Mutating a nanobody against a globin

The starting design is a nanobody (VHH) that sits across helices and an adjoining loop of its target, a globin.

Target sequence: MTPDQPQQIPFSPSPKQTPYEAIGGAERLRKLVEAFYKRVKADPDLSPIFPEDLTPVMEKQYKFLTQFLGGPSLYTDEYGPPRLRMRHLPFPITPKRAKAWLNCMAQAMDEVGLEGPARDLFFHRLVLTAEHMINAEDDNQPRQ

Starting nanobody: EVQLVESGGGLVQAGGSLRLSCVASGIIISNHEIAWYRQPPGNERDWVATIFLEMLSYADSVKGRFTVSRDNAKNTLYLQMNSLEPEDTATYYCWDENKQIWGQGTLVTVSS

Predicted structure:
């Protein structure tokens, strides 16, 4: 008996569309990052913890989000291990700031016309990421 | 109490394969940034791979040969190592970035 299809190889023979490709790749992602940090700069909860010149932060964020969405490994190729908690948010992130961050991102997604399942997947992963950065007050000691 | 316990190390010939496990207790591994590091004899610990959510990252030296995966039901991280080379000989450690803790390590020896 010869099977019609191999069951031992879990893959797609053609490239699957990554979330990175689904949101429009590098072009849309750069516009998203620009729209996002424009709002961060104007947000009273976020602007105090970001530098005056956002250009280096925006470039780093673009590289991270590229890889985060399954695109090229731009971030780890340049910076090595991710170390996300220690690298990207060196001070404690309060729930209020995490909410502000997510709100800025949702508005940026609106501005660049990102919608549908690709947006929902991306935003859900960002919610989980923001929660990763918050200290857990109910289960553990507050993070300092 | 948070613990990471590695296992699956051993002696393997060049070109062979091995799968390492890192069993976590005291944390929910799917919510954490977890990494594999390795320490060759007489050298510093080198980063191997990281998993966070669906983001997988690999050091250049292991890309295409090593694969990280996670079994959330068993709270276990895996490292599948294929096409092993003598240079892969090291003690392999699991690292929890959130808690800043190491496991005890498991020794992998690749003979030529």
């Amino acid at each position: 008996m010869t099977p019609d299809q191999p069951q031992q190889i879990p893959f797609s023979p053609s490239p699957k569309q990554t979330p990175y490709e689904a949101i429009g790749g590098a072009e849309r992602l750069r516009k998203l990052v620009e729209a996002f940090y424009k709002r961060v700069k104007a947000d009273p909860d976020l602007s105090p913890i970001f530098p005056e010149d956002l250009t280096p932060v925006m470039e780093k964020q673009y590289k991270f989000l590229t890889q985060f969405l399954g695109g090229p490994s731009l971030y780890t190729d340049e910076y090595g291990p991710p170390r996300l908690r220690m690298r990207h948010l060196p001070f404690p992130i309060t729930p209020k700031r995490a909410k502000a961050w997510l709100n800025c991102m949702a508005q940026a997604m609106d501005e660049v016309g990102l919608e549908g399942p690709a947006r929902d997947l991306f935003f859900h992963r960002l919610v989980l990421t923001a929660e990763h950065m918050i200290n857990a007050e109910d289960d553990n000691q507050p993070r300092q | 109490e948070v613990q990471l316990v590695e296992s699956g190390g051993g002696l393997v010939q060049a070109g062979g394969s091995l799968r390492l496990s890192c069993v976590a207790s005291g944390i929910i591994i799917s919510n954490h940034e977890i990494a594999w590091y390795r320490q060759p004899p007489g050298n510093e610990r080198d980063w191997v791979a990281t998993i966070f959510l669906e983001m997988l990252s690999y050091a250049d030296s292991v890309k295409g040969r090593f694969t990280v995966s996670r079994d959330n039901a068993k709270n276990t991280l895996y490292l599948q190592m294929n096409s092993l080379e003598p240079e892969d000989t090291a003690t392999y450690y699991c690292w929890d970035e959130n808690k800043q803790i190491w496991g005890q390590g498991t020794l992998v020896t690749v003979s030529s």

Numbering runs sequentially along each chain, not by an antibody scheme. The binder's CDR2 covers a hydrophobic patch around target Phe64 and Phe68, CDR1 and CDR3 meet the target near Arg83, and framework Trp47 lies against target Thr76, Gly80 and Pro81. All structures and binding effects here are computed predictions, with no experiment behind them. Each step mutates the incumbent, meaning the best binder so far.

Step 1, Ser57Asn in CDR2, versus the incumbent: predicted to be much weaker. The serine hydrogen-bonds to target Gln67 and rests against Thr76 and Pro82. With asparagine the binder cannot be placed reliably, so there are no new contacts to explain the loss.

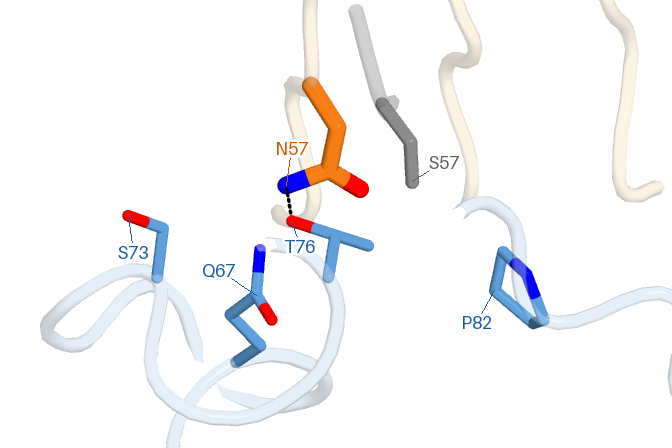
Ser57Asn, with the old side chain gray, the new one orange, and target Gln67, Ser73, Thr76 and Pro82 blue. Only one of the repeated predictions is pictured each time, with dashes for its possible hydrogen bonds; the text goes by what most predictions agree on, which may be fewer bonds.

In step 2, modelling suggests that Glu54Ala greatly loosens binding. This CDR2 glutamate lies against target Arg125, and the variant finds no convincing pose. Removing a negative charge beside the arginine is a plausible cause.

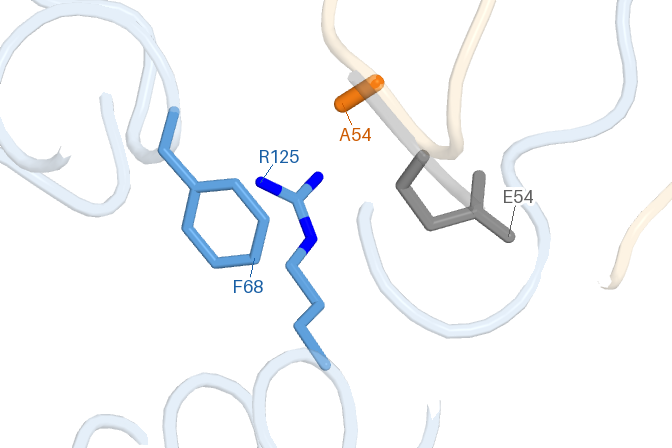
Glu54Ala with target Phe68 and Arg125.

The Glu33Gln variant of step 3, modelled with the target, appears to be a far weaker binder. Glu33 in CDR1 hydrogen-bonds to the backbone of target Arg83 and Leu84. Glutamine is nearly the same shape yet gives no dependable pose, suggesting that this backbone wants a carboxylate.

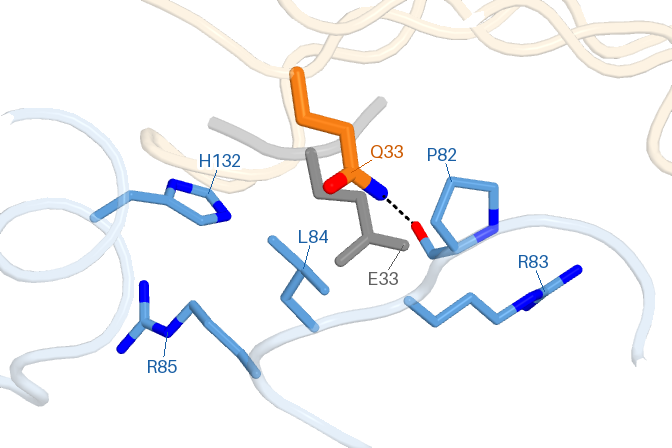
Glu33Gln with target Pro82, Arg83, Leu84 and Arg85.

Step 4 combines Glu33Pro, Thr50Ile, Met55Phe and Ser57Lys, mutations predicted to compromise affinity severely. In CDR2, Thr50 touches target Pro82, and Met55 lies on target Phe64, Gln67 and Phe68. Both change along with two hydrogen-bonding side chains, and no trustworthy pose emerges, so the blame cannot be divided.

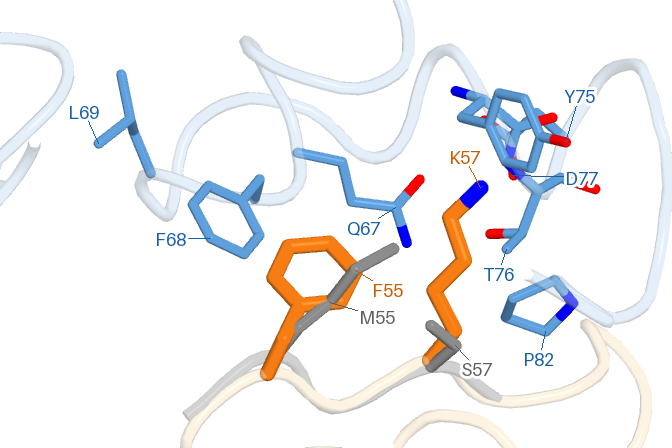
Met55Phe and Ser57Lys, laid onto the incumbent's pose, with target Gln67, Phe68, Thr76 and Asp77.

In step 5, the Ser57Ala change is expected to hurt binding badly. Alanine still touches target Thr76 but gives up Pro82 and, lacking a hydroxyl, the hydrogen bond to Gln67. It seems to offer nothing in return.

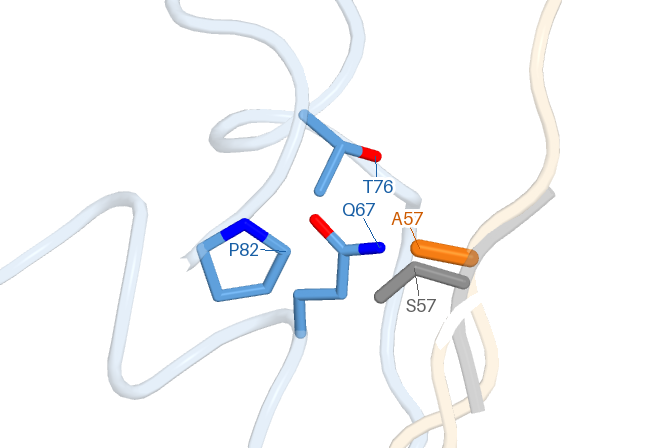
Ser57Ala with target Gln67, Thr76 and Pro82.

Step 6, Ser57Tyr, against the incumbent: weaker in the prediction. The ring contacts target Gln67, Thr76 and Pro82, but the hydrogen bond goes, and binder Met55 loses touch with Gln67. The ring's packing may be why it costs less than alanine.

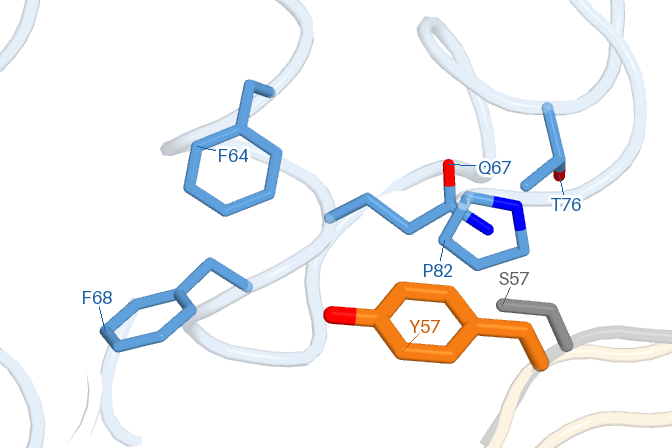
Ser57Tyr with target Gln67, Phe68, Thr76 and Pro82.

For step 7, the model suggests that Glu54Thr loosens binding sharply. As with alanine, no credible pose replaces the one in which glutamate meets target Arg125. A short, neutral side chain is apparently a poor substitute even when polar.

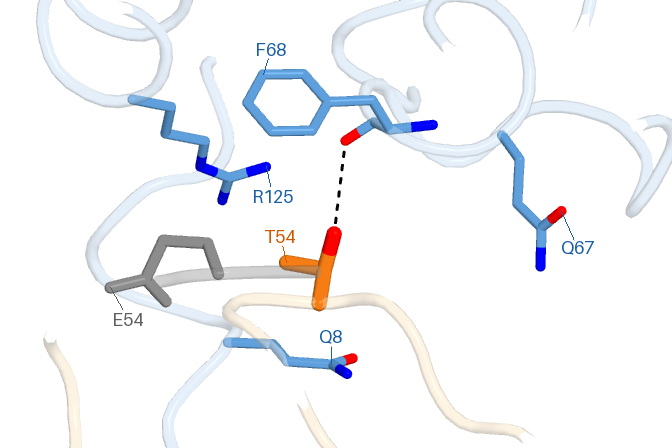
Glu54Thr with target Gln67, Phe68 and Arg125.

Modelled in complex, step 8's Ser57Gly variant looks like a far stronger binder and becomes the incumbent. Glycine only grazes target Gln67 and Thr76, but the surrounding packing changes. Binder Glu33 and Met55 gain target Pro82, and binder Phe52 gains target Phe64, while Thr50 leaves Pro82 and Glu33 stops packing against target Arg83 and Leu84. Size alone cannot explain this, since tyrosine fares better than alanine. Glycine's backbone freedom may let CDR2 settle in a way that outweighs the lost hydrogen bond.

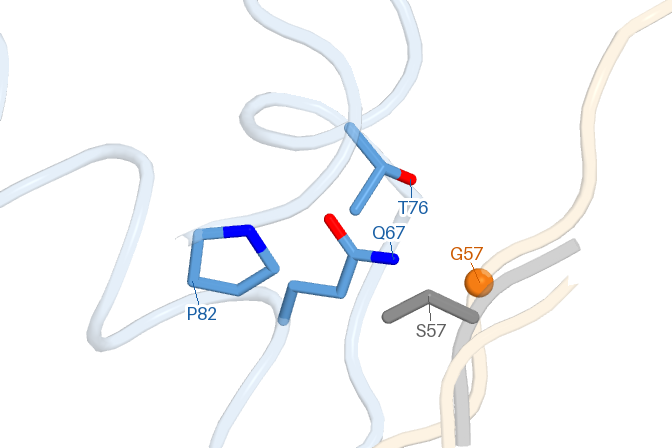
Ser57Gly with target Gln67, Thr76 and Pro82.

In step 9, the Asn98Phe mutation in CDR3 boosts predicted affinity and is kept. Asparagine hydrogen-bonds to target His132, whereas the ring lies against Leu84, His132 and Met133, probably burying enough hydrophobic surface to repay that bond. Elsewhere, binder Glu54 reaches target Pro19 and Leu69, and binder Asp60 no longer sits near the like charge of target Asp77.

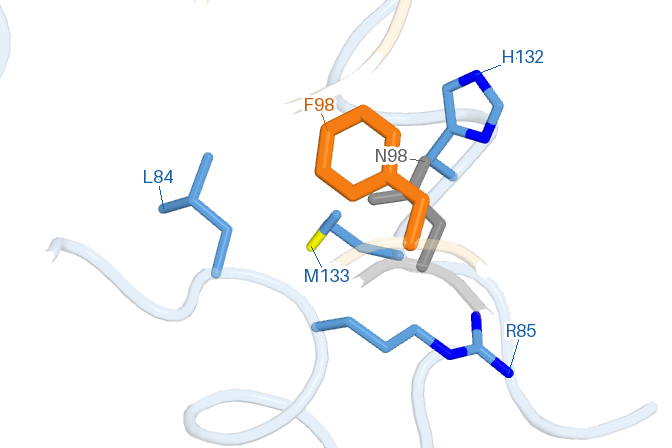
Asn98Phe with target Leu84, His132 and Met133.

Step 10 makes Phe52Leu, Leu53Phe, Glu54Asp and Met55Phe, a CDR2 change that helps computed binding, and all four carry forward. Leu52 keeps target Phe68 but lets go of Leu84 and Thr129. Phe53 adds target Leu128, and Phe55 adds Thr76 to the largely aromatic target patch that methionine covers. Asp54 retains the salt bridge to target Arg125 that the glutamate has by now formed. The new rings may fill the patch better, but no single mutation can take the credit.

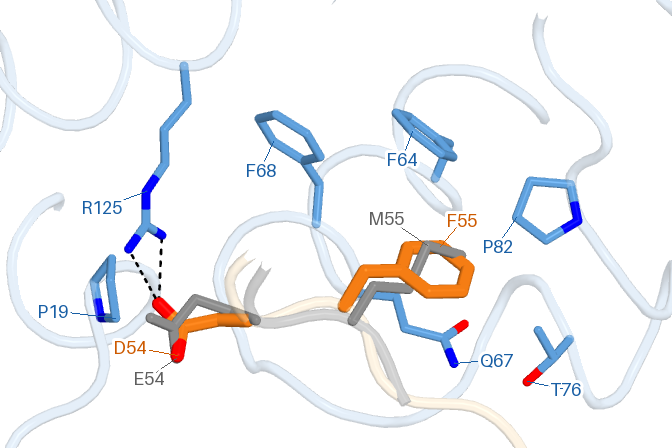
Met55Phe and Glu54Asp with target Pro19, Phe64, Phe68, Thr76 and Arg125.

Step 11, Glu33Gln, versus this newer incumbent: predicted to be far weaker. The hydrogen bonds to the backbone of target Arg83 and Leu84 disappear, leaving glutamine just brushing Leu84. The binder shifts, and its Phe98 also loses Leu84. As in step 3, the carboxylate looks like an anchor.

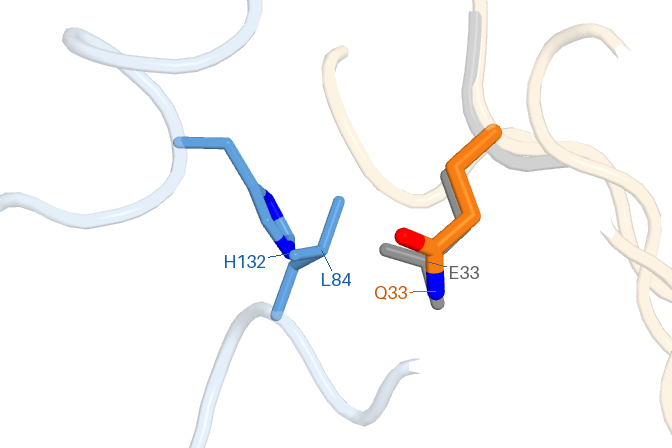
Glu33Gln, with the old binder laid onto the new pose, beside target Leu84 and His132.

In step 12, the modelled complex suggests that Thr50Pro, Phe55Asn, Gly57Asp and Glu97Asp together loosen binding greatly. The pose moves, and Pro50 meets target Pro81 instead of Pro82. Asn55 hydrogen-bonds to the backbone of target Gln67 but abandons the aromatic patch, and Asp57 brings its charge near target Asp77. Either could outweigh the backbone bond that Asp97 gains with target Leu84.

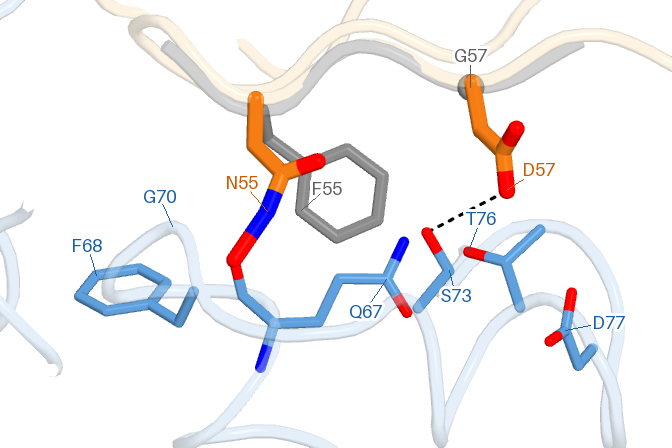
Phe55Asn and Gly57Asp, with the old binder laid onto the new pose, beside target Gln67, Phe68, Thr76 and Asp77.

Step 13's Asp54Glu variant seems, as modelled, about the same as a binder, so Asp54 stays. Both acids touch target Pro19 and form a salt bridge with Arg125, and glutamate's extra reach to Leu69 brings no evident benefit. Charge probably matters more than length.

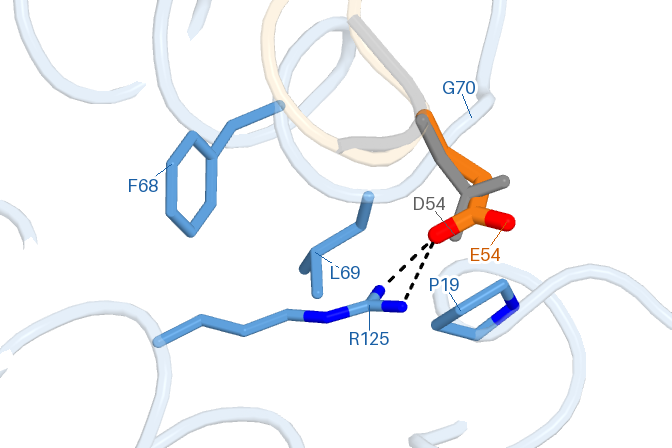
Asp54Glu with target Pro19, Leu69 and Arg125.

In step 14, the Glu97Ile mutation heavily compromises predicted affinity. This CDR3 glutamate rests on target Arg83 and Arg85 and hydrogen-bonds to the backbone of Arg85 and Met86. An isoleucine side chain can neither accept hydrogen bonds nor complement arginines, which may be why no reliable pose is found.

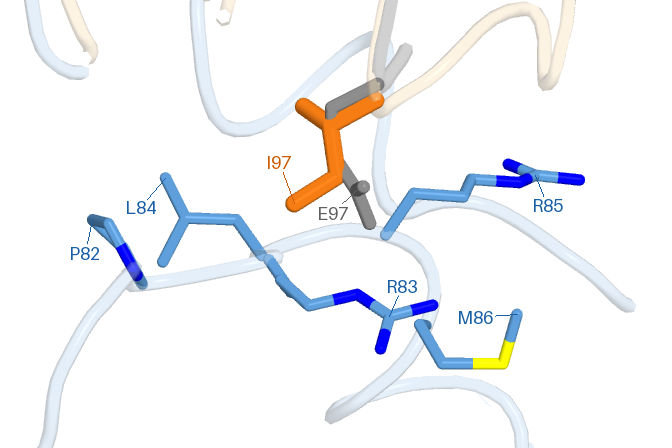
Glu97Ile, laid onto the incumbent's pose, with target Arg83, Arg85 and Met86.

The Phe53Val change in step 15 hurts modelled binding. Valine keeps target Arg125 but loses Phe68 and Leu128. It is likely too short to span those hydrophobic side chains as the ring does.

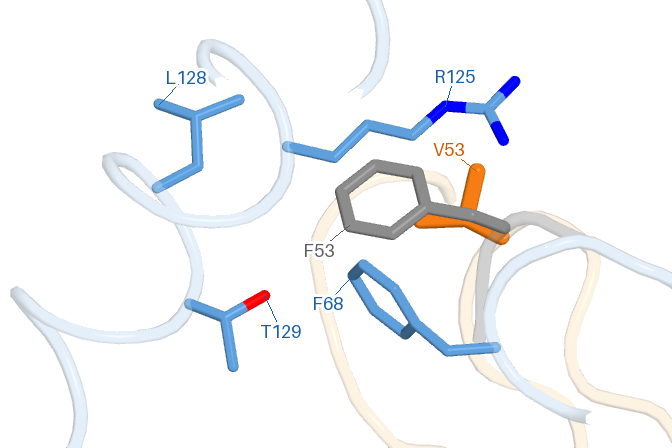
Phe53Val with target Phe68, Arg125 and Leu128.

Step 16, Leu52Phe, Asp54Asn, Leu56Tyr and Gly57Ser, against the incumbent: computed to be much weaker. Phe52 touches more of the target, and Tyr56 preserves a backbone hydrogen bond to target Gln67. However, Asn54 trades the salt bridge with target Arg125 for a hydrogen bond, Ser57 presses on target Thr76, and binder Trp47 and Thr50 lose packing. Losing the charge and the glycine is a plausible cause, though neither is isolated here.

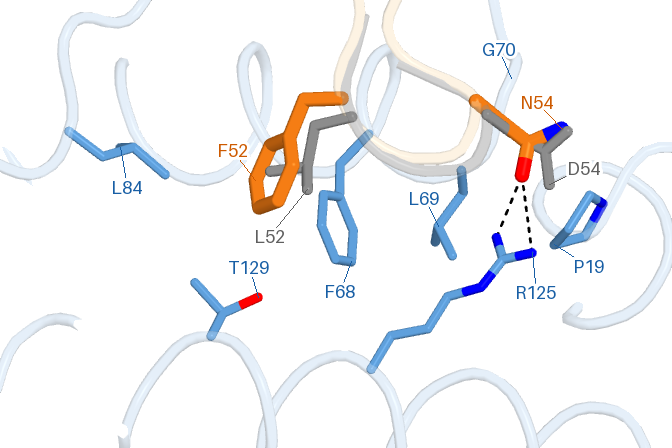
Asp54Asn and Leu52Phe with target Pro19, Phe68, Leu84 and Arg125.

For step 17, modelling suggests that Phe55Met, Glu97Asp, Phe98Asn and Gln100Gly loosen binding. Met55 drops target Thr76, Asn98 drops target Leu84 and Met133, and Gly100 in CDR3 gives up target Arg85, while Asp97 still bonds to the target backbone. Thinner packing would fit step 9, but the effects cannot be separated.

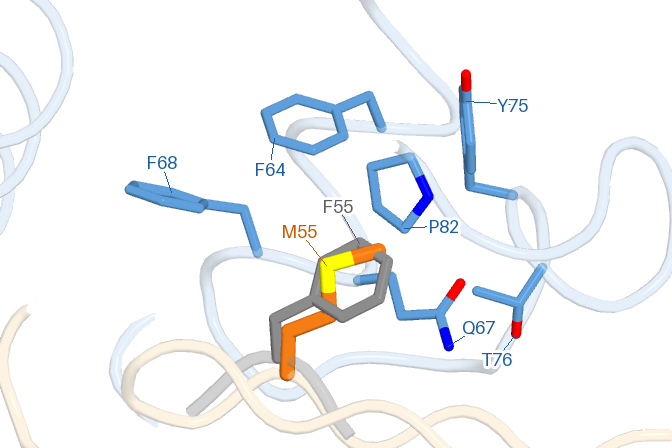
Phe55Met with target Phe64, Phe68, Tyr75 and Thr76.

The His32Tyr variant of step 18, modelled with the target, appears to bind about as well as the incumbent and is not kept. In CDR1, histidine only skims target His132, while tyrosine rests against it. The added contact brings no apparent gain.

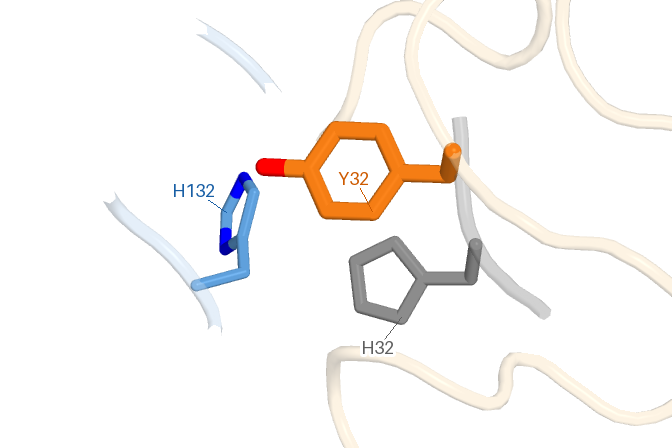
His32Tyr with target His132.

The best design overall comes from step 10 and carries Phe52Leu, Leu53Phe, Glu54Asp, Met55Phe, Ser57Gly and Asn98Phe. It is predicted to bind far better than the start, with a confidently modelled interface.

Final nanobody: EVQLVESGGGLVQAGGSLRLSCVASGIIISNHEIAWYRQPPGNERDWVATILFDFLGYADSVKGRFTVSRDNAKNTLYLQMNSLEPEDTATYYCWDEFKQIWGQGTLVTVSS

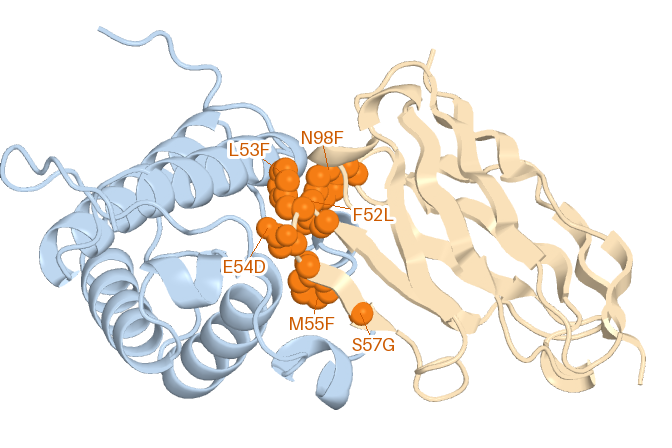
The final complex, with the target pale blue, the binder pale orange and side chains that differ from the start as orange spheres.

Against this globin, the predictions favor hydrophobic packing flanked by acidic anchors. Binder Phe53 and Phe55, alongside Leu52, cover the patch around target Phe68, and binder Phe98 covers target Leu84, His132 and Met133. Binder Glu33 and Glu97 hold the target backbone from Arg83 to Met86, while either acid at binder position 54 pairs with target Arg125. Glycine is the preferred residue of those tried at binder position 57, and position 32 accepts histidine or tyrosine. The predictions argue against neutralizing these acids, shrinking the aromatic side chains or putting a side chain back at 57.